User: The target is integration host factor from Collinsella, or possibly one domain of it.

Target sequence: MVTIMTGDERRRALDRALEIRRQRSDIRQHLKTGALGIDGFLELADRNYQAAADMRVEYLIRSMPGYAKKRTQQLMKSLHISAGRRVRGLGHVQREGLIKALGGGCRE

Starting nanobody, numbered sequentially along the chain: QVQLQESGGGLVQAGGSLRLSCAASGNAALIKSMGWYRQAPGKEREFVAGIRSRRTSYADSVKGRFTISRDNAKNTVYLQMNSLKPEDTAVYYCAAKLFLGSGTYWGQGTQVTVSS

Computed backbone of the complex, before any changes:
């Protein structure tokens, strides 16, 4: 497939992609250090911050302290979350399960 | 990055009221909490009121007189100041903390002067 774009259109698309990648890396670091908890992350996603809302659930869980590949897969299986699921696609029950499992802090 | 712009300051007689506004622009979705601080001449900047989600907090000196509120659709925070006293005279600063990063973003400040 051939897509013909102007030089300006291609540059803007690249800049946006790099920005989103940078934003996701920043989110991951905040999750790993505990500076951002699961409740704060879900609040970002609810506000349609694209880097959070479009994040794969597997990537989110693996960004949390103590969650390596195996523990992440076990949590997703127990909550019936498919491997490719993105945060915006979580159901209510799955969301509540993630909050319970990953909650380092409580929000009311 | 976010930018904060205060408005609504001015001169008012003791016992009067003012409403301050703080509009956030830029990457406003990142704002975790917003609040108001004030600084009188020769004094340190002090906390006045803060809001995060649906929780509010106030300095003891303003409880019952000041009310903070937030309009998420406009990314704007308000400070309703009633029963104003001369000791409330200060530059009032809007502040925001983000979900990502550290430190506090500040507005330019707006002068509130309460005459007796």
């Amino acid at each position: 497939m051939v897509t013909i774009m102007t030089g300006d259109e291609r540059r803007r698309a690249l800049d946006r992609a790099l920005e989103i990648r940078r934003q996701r890396s920043d989110i991951r670091q905040h999750l790993k250090t505990g500076a951002l908890g699961i409740d704060g992350f879900l609040e970002l996603a609810d506000r349609n911050y694209q880097a959070a809302a479009d994040m794969r659930v597997e990537y989110l869980i693996r960004s949390m302290p103590g969650y390596a590949k195996k523990r992440t897969q076990q949590l997703m299986k127990s909550l019936h979350i498919s491997a490719g699921r993105r945060v915006r696609g979580l159901g209510h029950v799955q969301r509540e399960g993630l909050i319970k499992a990953l909650g380092g802090g409580c929000r009311e | 990055q976010v930018q904060l712009q205060e408005s609504g300051g001015g001169l008012v007689q003791a016992g009067g009221s003012l409403r301050l506004s703080c509009a956030a622009s830029g990457n406003a979705a990142l704002i975790k909490s917003m609040g108001w601080y004030r600084q009188a001449p020769g004094k340190e900047r002090e906390f006045v009121a803060g809001i995060r989600s649906r929780r509010t907090s106030y300095a003891d000196s303003v409880k019952g007189r000041f009310t903070i509120s937030r309009d998420n659709a406009k990314n704007t925070v308000y400070l309703q100041m009633n029963s104003l006293k001369p000791e409330d005279t200060a530059v009032y600063y809007c502040a925001a903390k983000l979900f990502l990063g550290s430190g506090t973003y500040w507005g330019q400040g707006t002068q509130v002067t309460v005459s007796s």

Reply: All the structures and binding outcomes discussed here are computed, and none is measured.

User: What do the binder edits Ala29→Ile and Ser53→Tyr do?

Reply: They are expected to help, and this design becomes the reference. In CDR1, Ala29 only grazes the target, whereas Ile29 rests against target Arg47 and Tyr49 and makes a backbone hydrogen bond to Arg47. In CDR2, position 53 just brushes target Glu43 either way, so the larger hydrophobic side chain at 29 is the likelier cause.

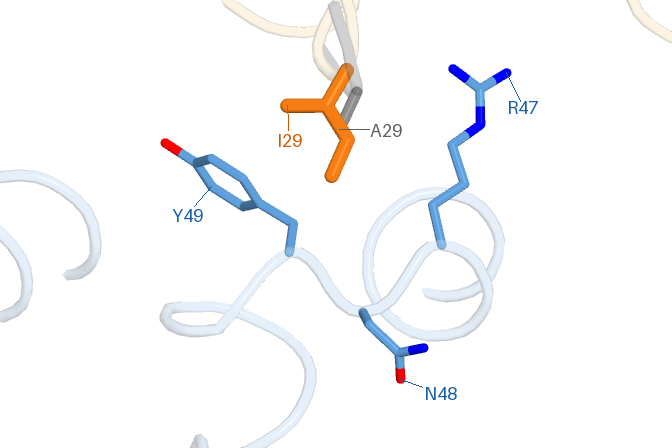
Ala29→Ile beside target Arg47, Asn48 and Tyr49, with the old side chain gray, the new one orange and target residues blue. Dashes in these pictures mark polar contacts in a single prediction; only those that persist from model to model count as bonds in the text.

User: What about Ile29→Tyr with Ile31→Gln?

Reply: This step is expected to hurt badly. Tyr29 keeps target Tyr49 but loses Arg47, while Gln31 retains its backbone hydrogen bond to that arginine. The pose shifts, and Gly101 in CDR3 loses its backbone bond to target His30. The ring may fit poorly where isoleucine sat.

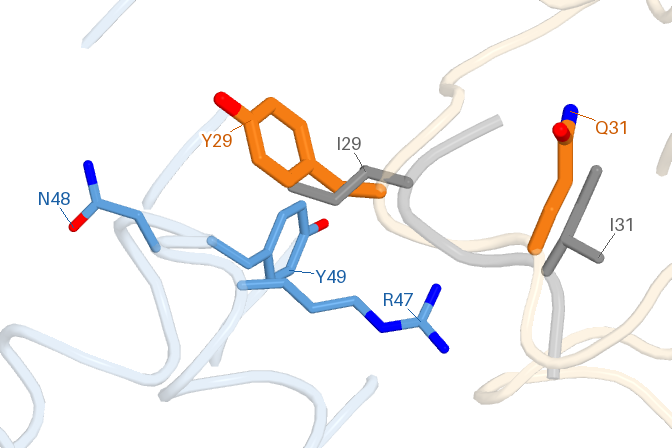
Ile29→Tyr and Ile31→Gln with target Arg47, Asn48 and Tyr49.

User: And Lys32→Asn, Arg52→Asn and Leu100→Tyr?

Reply: A large loss is predicted, with no reliable placement of the binder. In the reference, Lys32 hydrogen-bonds to the backbone of target Glu108, Arg52 forms salt bridges with Glu43 and Glu108, and Leu100 lies against Ile27, His30 and Leu44. Removing two positive charges near acidic residues could be costly, as could enlarging Leu100.

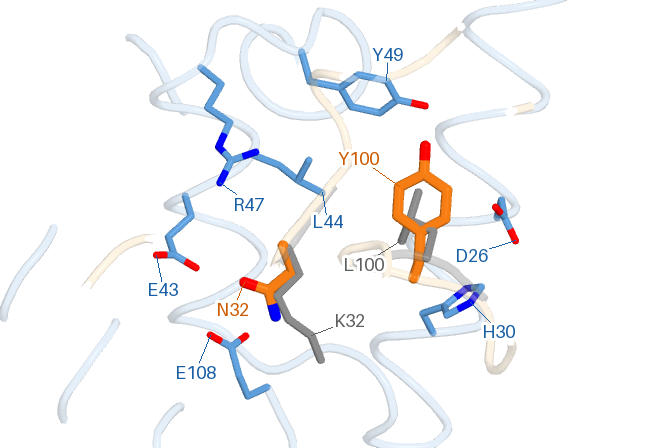
Leu100→Tyr and Lys32→Asn overlaid on the reference pose, near target His30, Leu44 and Glu108.

User: How do Ile29→Phe, Phe99→Arg, Leu100→Ile and Gly101→Asn fare?

Reply: They are expected to hurt severely, leaving the binding mode uncertain. All four replace interface residues. Phe99 in CDR3 covers target Leu36, Gly40, Glu43, Leu44 and Arg47, so arginine would bring a charge onto partly hydrophobic surface beside another arginine. That is only one possible cause.

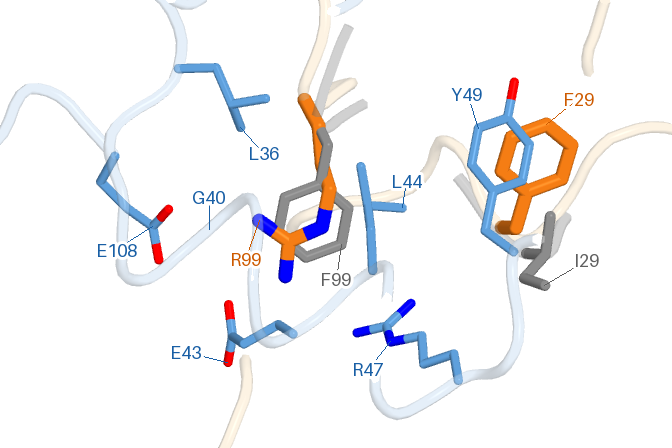
Phe99→Arg and Ile29→Phe overlaid on the reference pose, near target Leu36, Leu44, Arg47 and Tyr49.

User: What comes of Ile29→Met, Leu30→Ile, Ile31→Tyr and Tyr53→Phe?

Reply: Predicted binding is much worse. Met29 and Ile30 still touch target Tyr49, and Tyr31 keeps its backbone bond, but Met29 lets go of Arg47 and Gly101 loses target His30. New contacts from Phe53 and Lys32 to Arg47 apparently do not compensate.

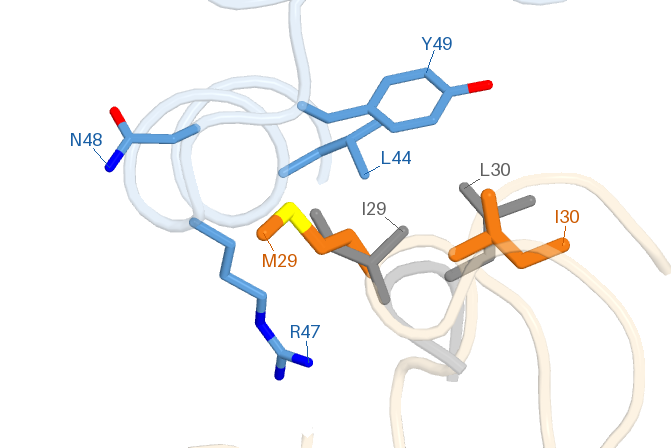
Ile29→Met and Leu30→Ile with target Leu44, Arg47 and Tyr49.

User: What about Lys32→Arg, Tyr53→Ser, Lys97→Arg and Phe99→Tyr?

Reply: This step is expected to help, and all four edits enter the reference. Tyr99 keeps most of the phenylalanine's packing and adds a hydrogen bond to target Glu43, while Arg52 gains a salt bridge with target Asp39. Arg32 gives up target Glu108, Ser53 only skims Glu43, and Arg97 has no lasting contact. The added hydroxyl at 99 plausibly suits the acidic neighbor, though it is not tested alone.

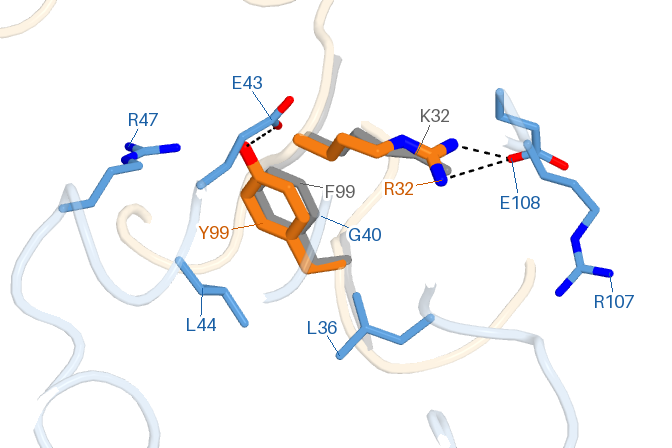
Phe99→Tyr and Lys32→Arg with target Leu36, Glu43, Leu44 and Glu108.

User: And Ile29→Lys with Ile31→Asp?

Reply: The pair is expected to hurt greatly, and no dependable pose emerges. Both isoleucines hold target Arg47 through backbone bonds. Charged replacements may unsettle that loop, and lysine could repel the arginine.

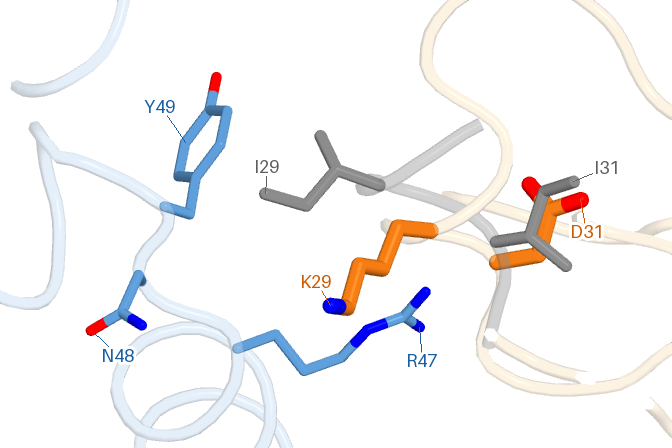
Ile29→Lys and Ile31→Asp overlaid on the reference pose, near target Arg47, Asn48 and Tyr49.

User: What do Ile29→Val, Leu30→Tyr, Ile31→Val and Arg97→Ile do?

Reply: The prediction is far poorer, without a trustworthy pose. Arg97 has no stable target partner, but the other three positions grip target Arg47 and Tyr49. Shrinking two side chains while enlarging the one between them may spoil the fit.

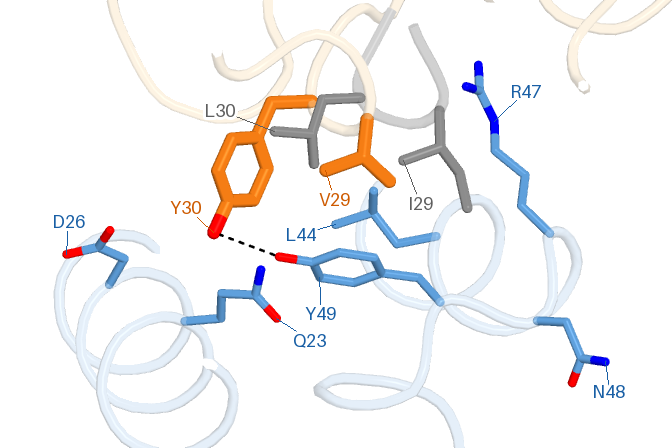
Ile29→Val and Leu30→Tyr with target Leu44, Arg47 and Tyr49.

User: How about Arg52→Met, Arg97→Tyr, Tyr99→Arg and Gly101→Ala?

Reply: These are expected to hurt heavily, and the binder's position is unresolved. Methionine cannot make Arg52's salt bridges to target Asp39 and Glu43, position 99 loses its ring, and alanine may restrict the backbone that bonds to target His30. Their effects cannot be separated.

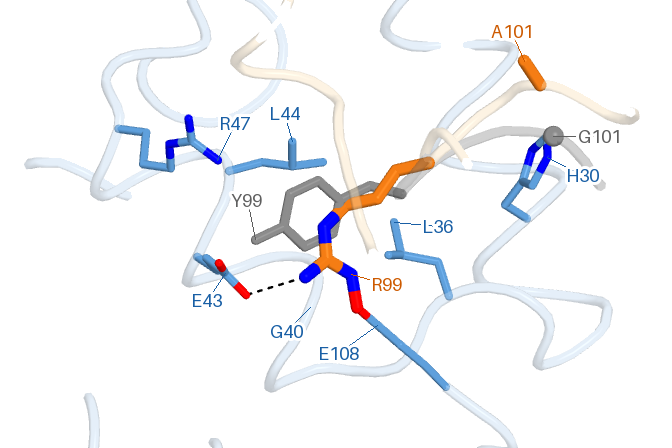
Tyr99→Arg and Gly101→Ala with target His30, Leu36, Glu43 and Leu44.

User: And Ile29→Asn with Arg97→Lys?

Reply: A steep drop in binding is predicted. Asn29 keeps the backbone bond to target Arg47 but no longer nestles against it or Tyr49. Ile31 also loses its bond to Arg47, and Arg52 its bridge to target Asp39. Since Lys97 makes no steady contact and was present in earlier references, the lost hydrophobic packing at 29 probably matters more.

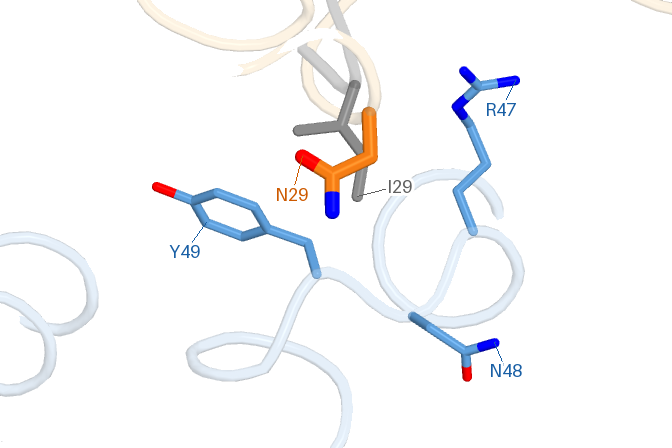
Ile29→Asn with target Arg47, Asn48 and Tyr49.

User: What happens with Leu30→Val, Arg32→Gln and Leu100→Phe?

Reply: They are expected to hurt considerably, and the contacts do not explain why. Val30 still meets target Tyr49, position 32 has no steady partner before or after, and Phe100 adds target Leu36, Leu44 and Tyr49 to Ile27 and His30. Touching more surface need not improve a design.

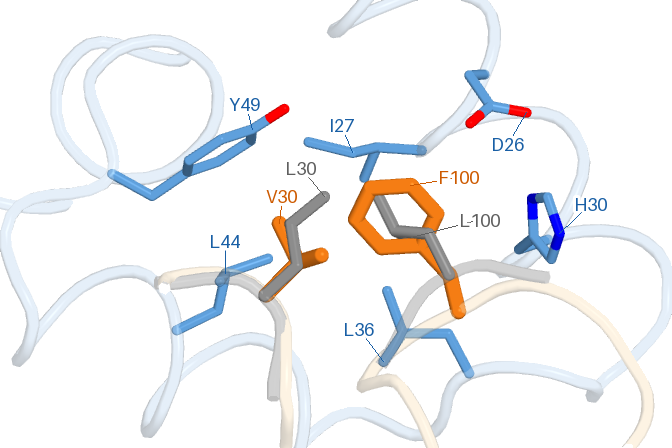
Leu100→Phe and Leu30→Val with target Ile27, His30, Leu36, Leu44 and Tyr49.

User: What about Ala28→Asn, Tyr99→Asn and Leu100→Gln?

Reply: Modelled binding falls sharply, with no credible pose. Ala28 in CDR1 hardly reaches target Arg47, but Tyr99 and Leu100 cover hydrophobic target residues including Leu44 and Ile27. Polar amides are probably poor substitutes there.

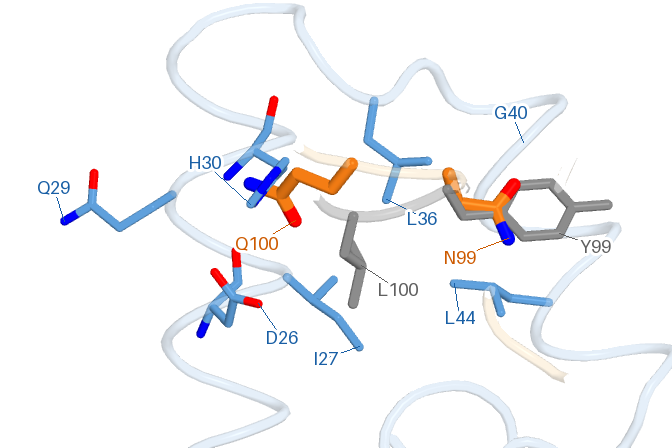
Tyr99→Asn and Leu100→Gln overlaid on the reference pose, near target Ile27, His30, Leu36 and Leu44.

User: And Ile31→Val, Ser57→Tyr and Gly103→Gln?

Reply: This step is expected to make little difference, so the reference stays. Val31 preserves the backbone bond to target Arg47, while 57 in CDR2 and 103 in CDR3 form no lasting contacts. Arg52 loses both salt bridges, perhaps offset by Arg32 and Ser53 engaging target Glu43 and Leu30 reaching target Leu44.

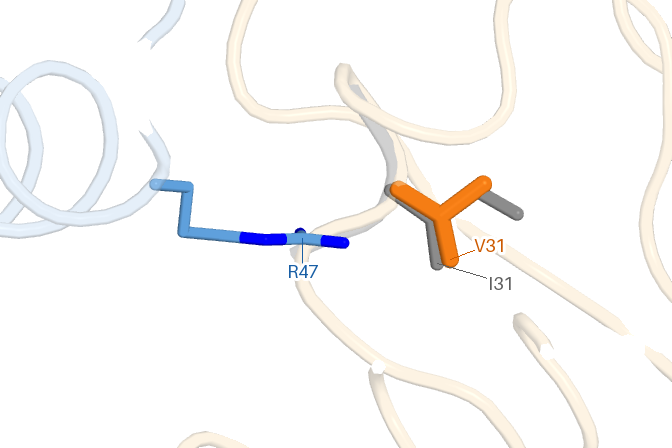
Ile31→Val with target Arg47.

User: What do Ala28→Leu, Ile29→Val, Arg32→Phe and Tyr99→Asp do?

Reply: They are expected to hurt a great deal, and the pose becomes unreliable. Positions 28 and 32 have little target contact to lose. However, valine trims the side chain against target Arg47 and Tyr49, and aspartate replaces a ring with a negative charge that could repel target Glu43.

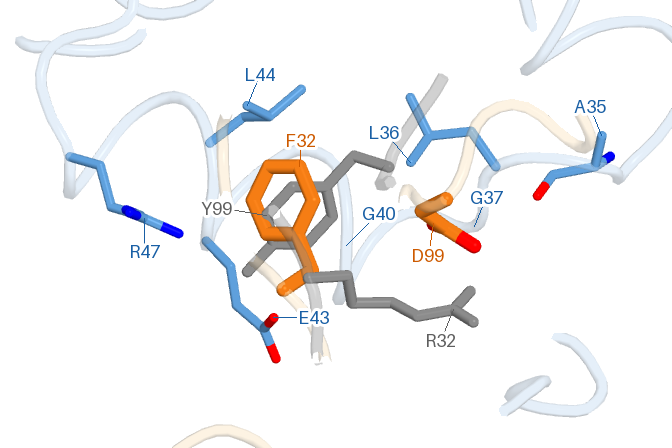
Tyr99→Asp and Arg32→Phe overlaid on the reference pose, near target Leu36, Glu43, Leu44 and Arg47.

User: How do Met34→Tyr, Arg54→Gly and Ser57→Tyr fare?

Reply: They are expected to help and are carried into the reference. None of these positions, 34 in CDR1 or 54 and 57 in CDR2, steadily touches the target before or after. Arg32 takes over from Arg52 in bridging target Asp39 and Glu43, Leu30 gains target Leu44, and Ile29 stops packing against Arg47. The benefit seems indirect, perhaps through loop shape, and cannot be assigned to one edit.

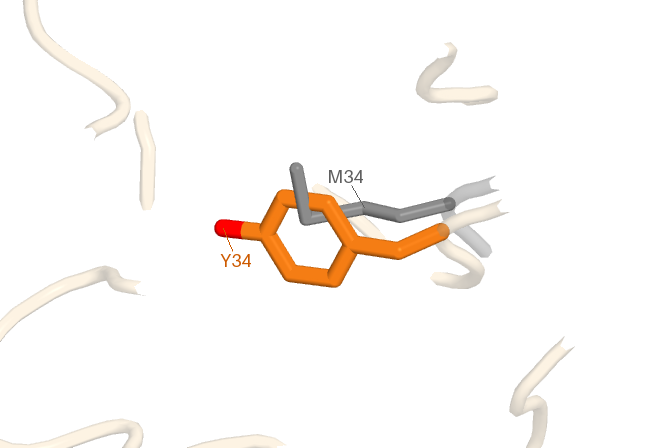
Met34→Tyr, with no target residue near enough to draw.

User: And Leu30→Met, Arg32→Asn and Tyr99→Phe?

Reply: The combination is expected to hurt substantially. Met30 keeps target Leu44 and Tyr49, and Phe99 still packs broadly but lacks the hydrogen bond to Glu43. Asn32 loses both salt bridges and merely grazes target Arg47. With the packing largely intact, the lost bonds to the acidic pair are the likely cause.

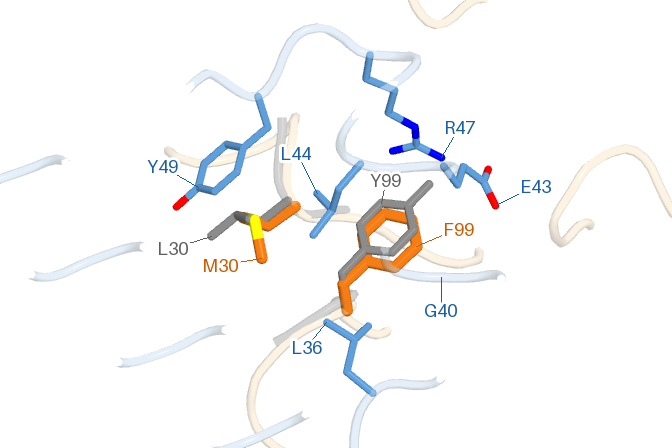
Tyr99→Phe and Leu30→Met with target Glu43, Leu44, Arg47 and Tyr49.

User: Which design is best overall, and what does this target want?

Reply: The best carries Ala29→Ile, Lys32→Arg, Met34→Tyr, Arg54→Gly, Ser57→Tyr, Lys97→Arg and Phe99→Tyr. It is predicted to bind far better than the start, with a confidently modelled interface.

Its sequence: QVQLQESGGGLVQAGGSLRLSCAASGNAILIRSYGWYRQAPGKEREFVAGIRSGRTYYADSVKGRFTISRDNAKNTVYLQMNSLKPEDTAVYYCAARLYLGSGTYWGQGTQVTVSS

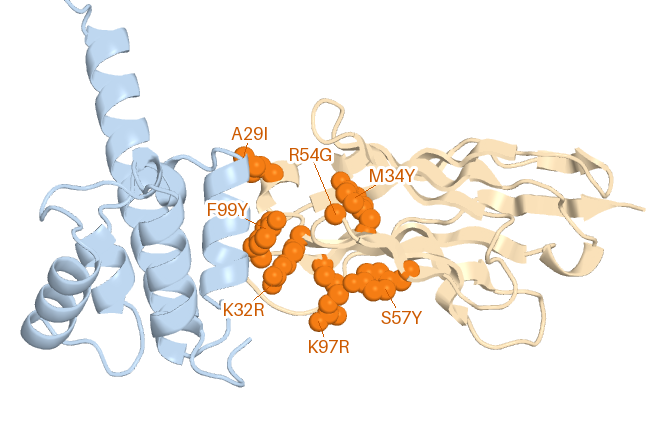
The final complex, with the target pale blue, the binder pale orange and side chains that differ from the start as orange spheres.

The predictions favor aliphatic side chains in CDR1: Ile29 and Leu30 against target Tyr49, with the backbone at 29 and 31 bonding to Arg47. Valine appears tolerable at 31. Target Asp39 and Glu43 suit a positive partner, here Arg32, with Ser53 also bonding to Glu43. In CDR3, the predictions favor Tyr99 across target Gly40, Leu44 and Arg47 with a hydrogen bond to Glu43, Leu100 against Ile27 and His30, and Gly101 for its backbone bond to His30. Framework Arg70 remains near target Arg47, a possible repulsion that no step tests.

Though drawn from combined edits, the predictions argue against replacing Ile29, removing the ring at 99, exchanging Leu30, Leu100 or Gly101, or leaving the acidic pair without a positive partner.